# Fitting a nanobody to a tetratricopeptide repeat protein

The surface this nanobody covers runs across several helices of a tetratricopeptide repeat protein from Rhodobacterales and into the loops between them. It combines hydrophobic and aromatic side chains with lysines, acidic residues and histidines.

Target sequence, possibly one domain of the protein: MLRTLVRATAVFLVMALPAAAQDTGVDEEMQQIATAVEGLHEKAEAGNAKAAFYLSSLYHVGMFVSPDRQKAIDYLQAASDGGDPDGQYYLGLHHINGVDMERDVEAGTELIRAAAEAGHHAAKIAVEQHLDK

Starting nanobody: QVQLVESGGGSVQPGESLRLSCQASGRIFRFFYMAWYRQAPGKQRELVARISLFGVTEYGDSAWGRFTISRDNTRNTVYLQMTSLNVEDTAVYYCNGEDLGGGGGRGGDDYWGRGTQVTVSS

Here is the predicted structure of the unmutated complex.
């Protein structure tokens, strides 16, 4: 088989070919992930609010991208503006708690109410238990 | 192309449990936003549960506290563990997935299974 012949040759290049095959496999998976992240950016920029919410999460934790708090907030804002209930709920919490922005309870409350109207369960509980009392 | 196939439906008595599975075929599952919906006779389709690529979950009003959504990215599978079932849970349950890593325009990568029947009767 071709891989067997490459391995036999790699006994003379023993430090290279089995590792190169494993490195090639990792490179292919990383390229597939990079392509998917690029696709996620395209969808978000085309107005997919869920894609924007996921990008916000990726930039927040630095998964598959370098962490970037400003990009995380910008994409969270885009998700919220696009009507994604998760985006509205979490942006609302950021406003209420002053996380990565100045505290604004009124803006945060409006966003949590919007998420509740869109069917977000945790937002509905928040409205019932904390906001409309 | 991506196909979603539900399984695990059936008939049970009130108070019993069921576990639904949804197997996805095709593209990189880890970038799918996954959900379960249900539709009872004469009612509109409603969200039961959803799960993000990071495992963040959200539950509809009817499911909260009784149902658990989970995913296994190595098996390309999403699950719905249903407990304390009652007759109002009788519905067709649909697996839904949106491939957020597929690129292109705003939409167009939203996939639905054919559904699996869950019947709760005394």
């Amino acid at each position: 088989m071709l891989r067997t012949l490459v391995r036999a040759t790699a006994v003379f290049l023993v430090m290279a070919l089995p590792a190169a095959a494993q490195d090639t496999g990792v490179d292919e998976e990383m390229q597939q992930i990079a392509t998917a992240v690029e696709g996620l950016h395209e969808k978000a920029e085309a107005g997919n609010a869920k894609a924007a919410f996921y990008l916000s999460s990726l930039y927040h934790v630095g998964m598959f991208v370098s962490p970037d708090r400003q990009k995380a907030i910008d994409y969270l804002q885009a998700a919220s503006d696009g009507g994604d209930p998760d985006g509205q709920y979490y942006l609302g919490l950021h406003h209420i708690n002053g996380v990565d922005m100045e505290r604004d309870v009124e803006a945060g409350t409006e966003l949590i109410r919007a998420a509740a109207e869109a069917g977000h369960h945790a937002a509905k509980i928040a409205v019932e238990q904390h906001l409309d009392k | 192309q991506v196909q979603l196939v539900e399984s695990g439906g059936g008939s049970v008595q009130p108070g019993e449990s069921l576990r639904l599975s949804c197997q996805a075929s095709g593209r990189i599952f880890r970038f799918f936003y996954m959900a379960w919906y249900r539709q009872a006779p004469g009612k509109q389709r409603e969200l039961v549960a959803r799960i993000s690529l990071f495992g963040v979950t959200e539950y509809g009003d009817s499911a909260w506290g009784r149902f658990t959504i989970s995913r296994d990215n190595t098996r390309n599978t999403v699950y719905l563990q249903m407990t304390s079932l009652n007759v109002e849970d009788t519905a067709v349950y649909y697996c839904n997935g949106e491939d957020l890593g597929g690129g292109g325009g705003r939409g167009g990568d939203d996939y639905w299974g054919r559904g699996t029947q869950v019947t709760v009767s005394s």

Every structure and binding effect here is computed, not measured. Numbering is sequential along each chain and follows no antibody scheme. Each design modifies the running best, initially the starting nanobody, and is compared with it.

## Design 1: R30D

Binder R30, in CDR1, forms a salt bridge with target E29. With aspartate there, predicted affinity decreases, and the replacement is dropped. No reliable pose emerges, but an acid facing E29 would plausibly turn attraction into repulsion.

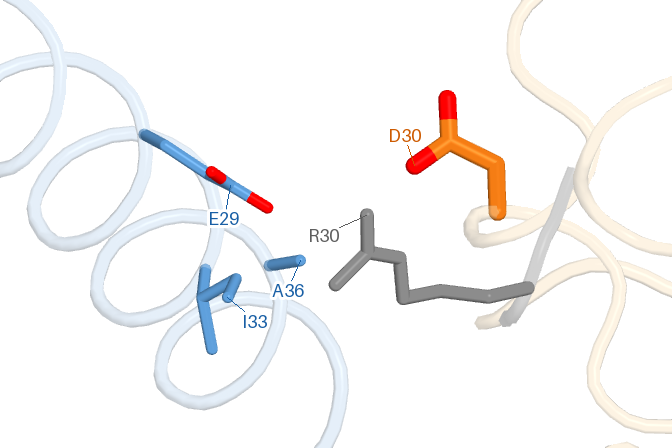
R30D laid onto the earlier pose near target E29, I33 and A36, with the old side chain gray, the new one orange and target residues blue. Here and below, any dashes link polar atoms that lie close in one sampled model; the description keeps to bonds found in a majority of the models.

## Design 2: R30L and L53S

Binder R30 pairs with target E29, while binder L53, in CDR2, rests against target Y54. The calculation favors replacing both, making this the running best.

L30 contacts target F64 and hydrogen-bonds to Y54 through its backbone, and S53 still touches Y54. Hydrophobic contact may offset the lost salt bridge, though neither replacement can take the credit alone.

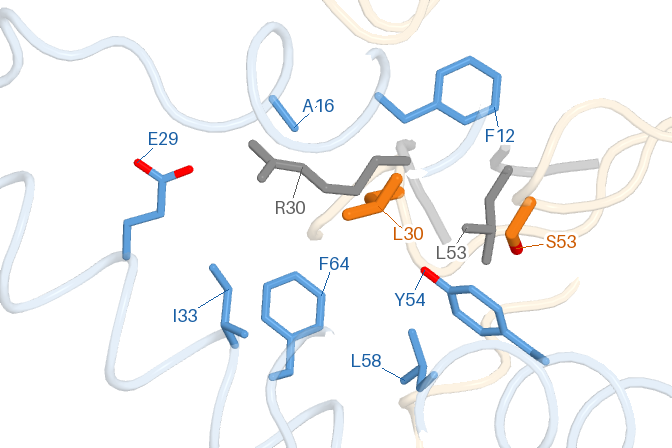
R30L and L53S with target residues including E29, Y54 and F64.

## Design 3: G104P

Binder G104, in CDR3, makes a backbone hydrogen bond to target E42. Proline is predicted to be harmful and is not kept.

It touches E42 without that bond, and binder G105 and R106 lose their bonds to target K43 and G47. Proline lacks an amide hydrogen and stiffens the backbone, which probably suits this loop poorly.

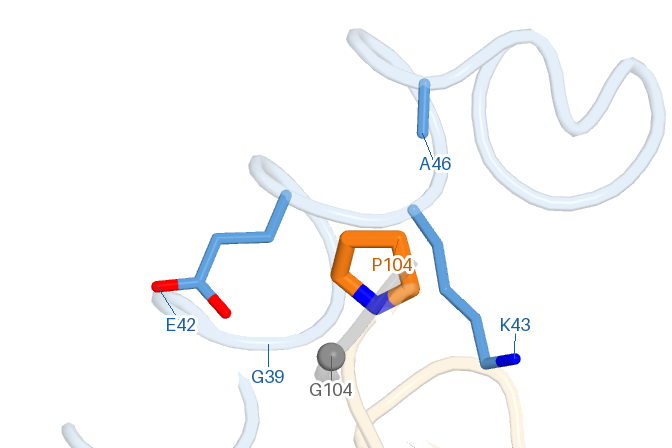
G104P beside target G39, E42, K43 and A46.

## Design 4: V56S

Binder V56, in CDR2, lies against target D86. Predicted affinity increases with serine, which joins the running best.

S56 hydrogen-bonds to D86, and binder T57 and Y59 gain backbone bonds with the target backbone at H121 and G119, although binder F54 loses some contacts. A hydroxyl likely suits the carboxylate better than valine's methyl groups do.

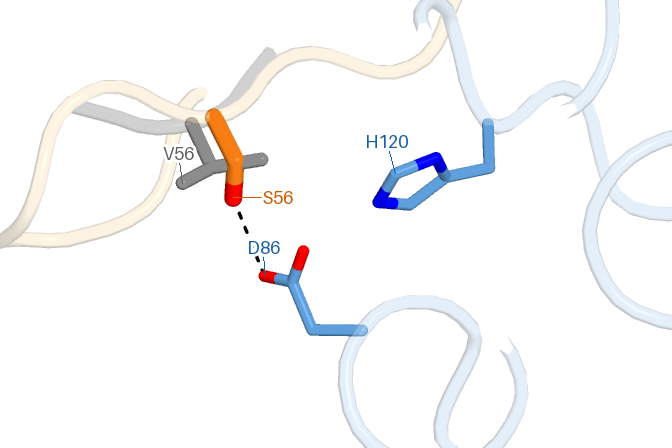
V56S with target D86 and H120.

## Design 5: L100I

Binder L100, in CDR3, contacts target K50 and Y54. Its isomer is inferior by the score, so leucine stays.

I100 keeps Y54 but trades K50 for target L40, and binder G103 and R106 lose hydrogen bonds to the target. Branching closer to the backbone may shift the loop.

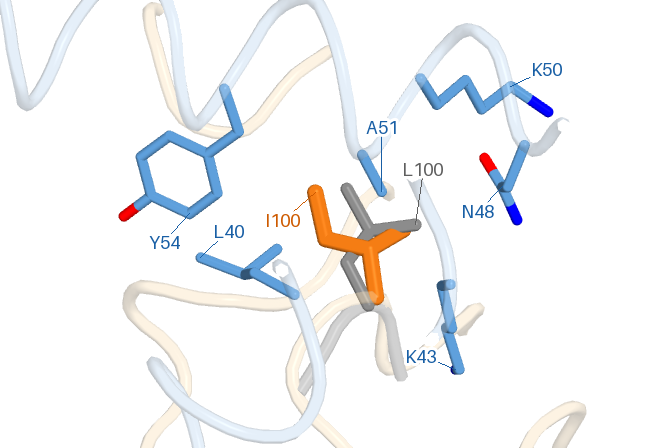
L100I among target residues including L40, K50 and Y54.

## Design 6: S53H

Binder S53 sits against target Y54. Histidine is strongly disfavored by the calculation and is discarded.

The nanobody adopts a different pose, with H53 touching target M63. The ring may be too bulky for the original arrangement.

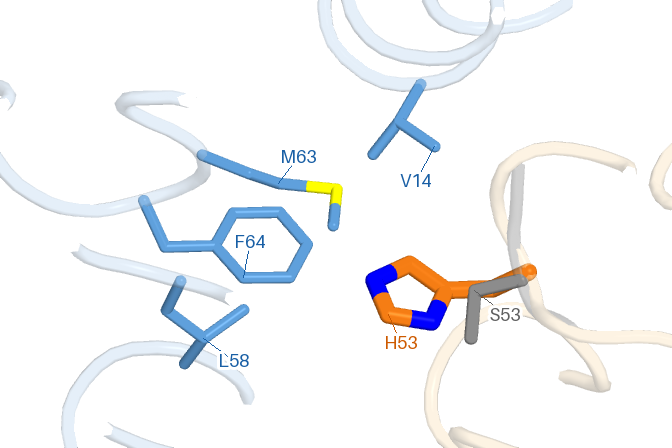
S53H near target L58, M63 and F64, with the old binder laid onto the new pose.

## Design 7: S56Y

Binder S56 hydrogen-bonds to target D86. Tyrosine is computed to be unfavorable, and serine remains.

Y56 touches target F53, D86 and Y90, but the hydrogen bond is gone and binder E58 now sits near the like-charged D86. As with valine, bulk seems a poor substitute for a short hydrogen-bond donor.

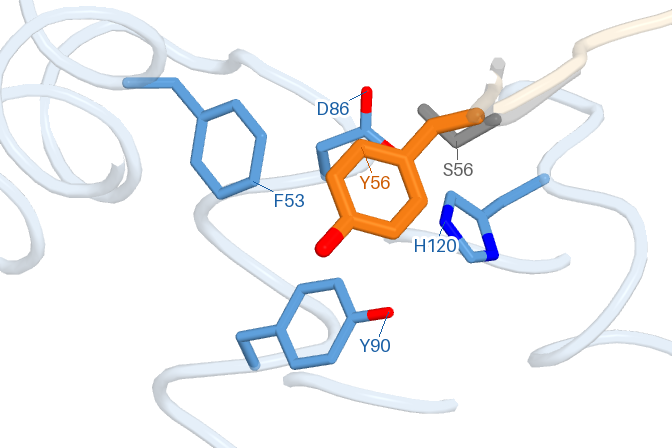
S56Y with target F53, D86, Y90 and H120.

## Design 8: I28V and T57A

Binder I28, in CDR1, touches target Q32 and I33, and binder T57 bonds backbone to backbone with target H121. Together the replacements leave predicted affinity about the same, and neither is carried forward.

V28 retains only Q32. A57 keeps the H121 bond, which does not involve the side chain and may explain the tolerance there.

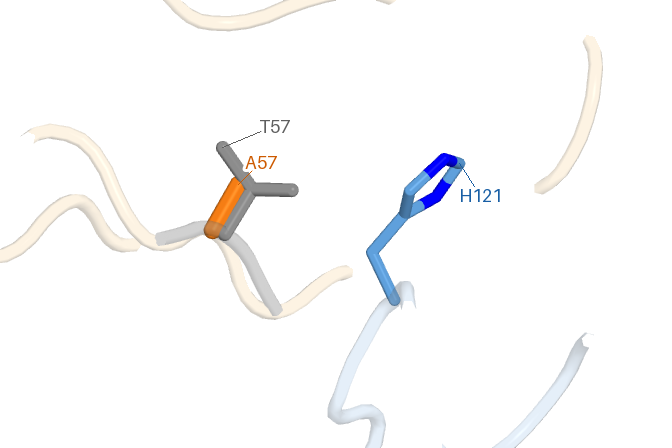
T57A beside target H121.

## Design 9: I28T and F54N

Binder I28 contacts target Q32 and I33, while binder F54, in CDR2, leans on target Y54 and S57. Predicted affinity decreases sharply, and both replacements are dropped.

The model finds no dependable pose. Making both side chains smaller and polar probably removes useful hydrophobic contact, but their shares of the loss cannot be separated.

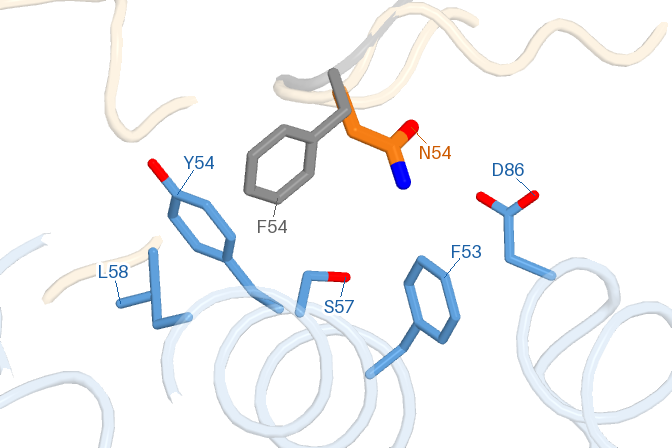
F54N laid onto the earlier pose, with target residues including F53, Y54 and S57.

## Design 10: Y33F

Binder Y33, in CDR1, lies against target K50. Removing its hydroxyl is predicted to be harmless but no real gain, so the running best keeps tyrosine.

F33 preserves the K50 contact, suggesting that the ring matters more than the hydroxyl.

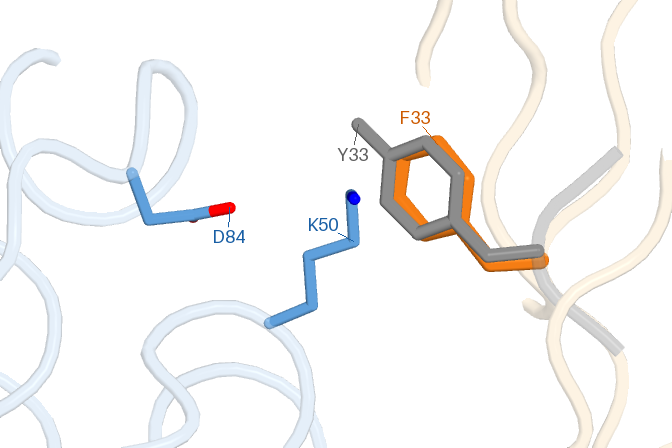
Y33F with target K50 and D84.

## Design 11: D109R

Binder D109, in CDR3, touches target K43 and forms a salt bridge with it. Arginine is far inferior by the score and is set aside.

No trustworthy pose is available to inspect. The likely cause is that the replacement breaks the salt bridge and brings positive charges together.

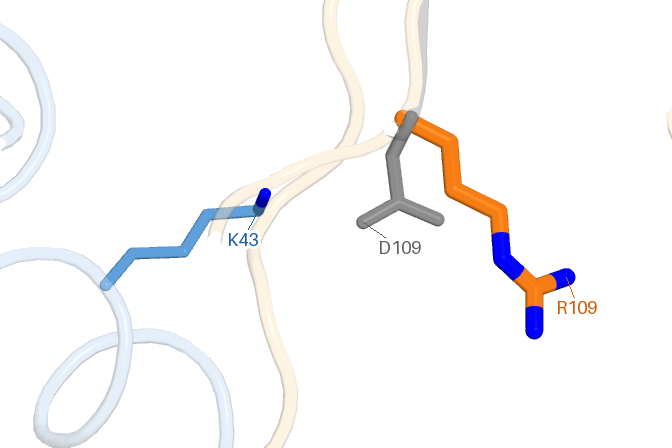
D109R laid onto the earlier pose beside target K43.

## Design 12: S52N

Binder S52, in CDR2, only grazes target D86. Asparagine is predicted to be helpful and enters the running best.

N52 hydrogen-bonds to D86, and binder S56 gains a bond to target H120, while binder R106 loses its bond to target G47. The longer side chain apparently brings a donor within reach of the carboxylate.

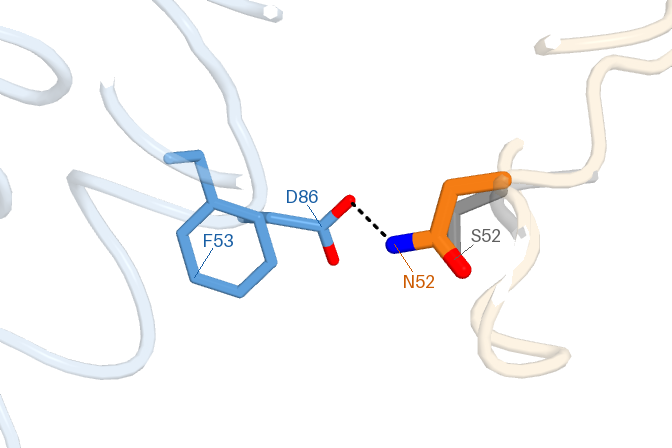
S52N with target F53 and D86.

## Design 13: L30M and N52I

Binder L30 contacts target F64 and bonds to target Y54 through its backbone, and binder N52 bonds to target D86. The pair is computed to be highly unfavorable and is not kept.

M30 preserves leucine's contacts, whereas I52 gives up the D86 bond and touches target F53. Binder F31 also loses target L40. The missing bond is a reasonable suspect, though methionine may contribute.

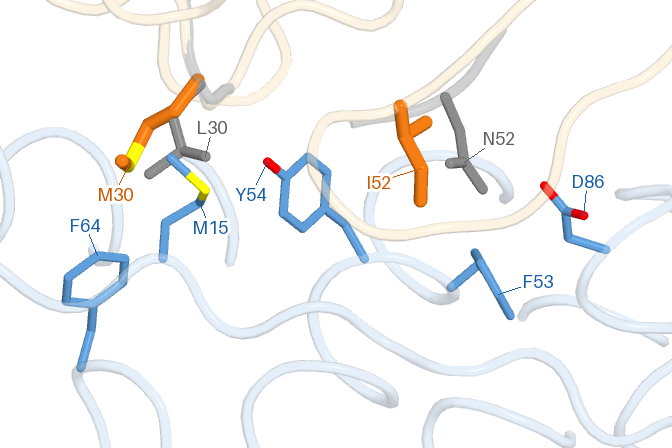
L30M and N52I with target residues including F53, Y54, F64 and D86.

## Design 14: S53L

Binder S53 touches target Y54, and this replacement restores the starting leucine. The calculation disfavors it, so serine stays.

L53 contacts Y54 and bonds to it through the backbone, while binder L30 loses its own bond to Y54. Taken with the histidine result, this suggests that the position suits a small side chain.

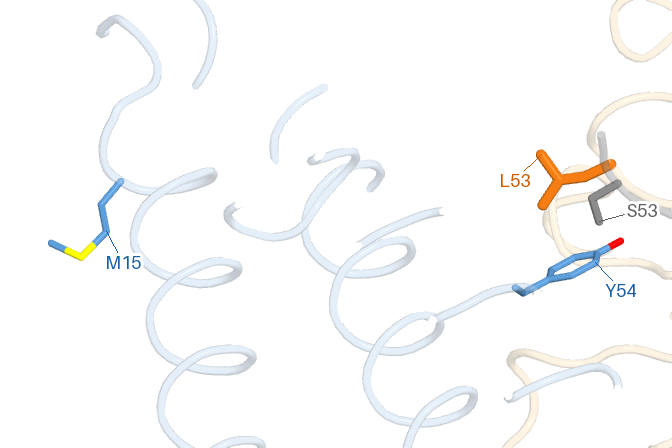
S53L beside target M15 and Y54.

## Design 15: E58L

Binder E58, in CDR2, touches target P85, G119 and H120, with its negative charge near target D84 and D86. With leucine, predicted affinity increases, and the replacement is kept.

Binder L58 retains those contacts and adds target A118, while binder R50 gains salt bridges with D84 and D86. Removing the acid probably relieves repulsion and frees the arginine to pair with the target.

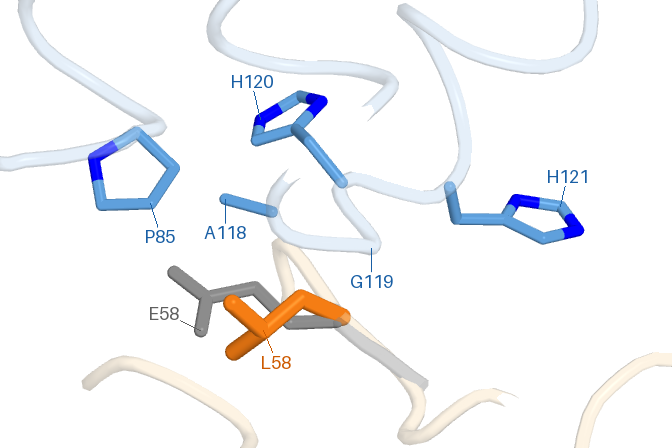
E58L with target P85, A118, G119, H120 and H121.

## What this target wants from a binder

The best design overall carries R30L, S52N, L53S, V56S and E58L. It is far superior to the start by the score, and its interface is modelled with confidence.

Final nanobody: QVQLVESGGGSVQPGESLRLSCQASGRIFLFFYMAWYRQAPGKQRELVARINSFGSTLYGDSAWGRFTISRDNTRNTVYLQMTSLNVEDTAVYYCNGEDLGGGGGRGGDDYWGRGTQVTVSS

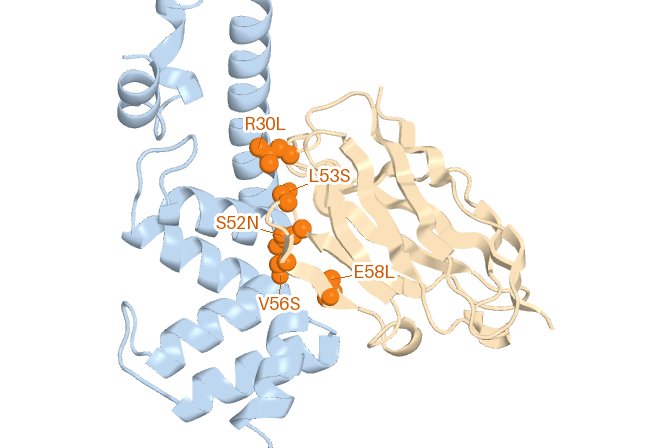
The final complex, with the target pale blue, the binder pale orange and side chains that differ from the start as orange spheres.

Around target D84 and D86, the predictions favor donors and positive charge: asparagine at binder position 52 and serine at 56, supported by binder R50. Leucine is preferred to an acid at binder 58, between backbone bonds that hold CDR2 to target G119 and H121.

Along the target surface from I33 to Y54 and F64, the modelled interface rests on hydrophobic binder residues I28, L30, F31, F54 and L100, although F31 is never varied. The predictions favor a small residue at binder 53 and accept either tyrosine or phenylalanine at 33. In CDR3, they favor flexible glycine at 104 and an acid at 109 facing target K43.

The calculation disfavors like charges near target E29, K43 or the D84/D86 pair, bulk at binder 53 or 56, isoleucine at 100 and proline at 104. It also strongly disfavors making binder 28 and 54 polar together.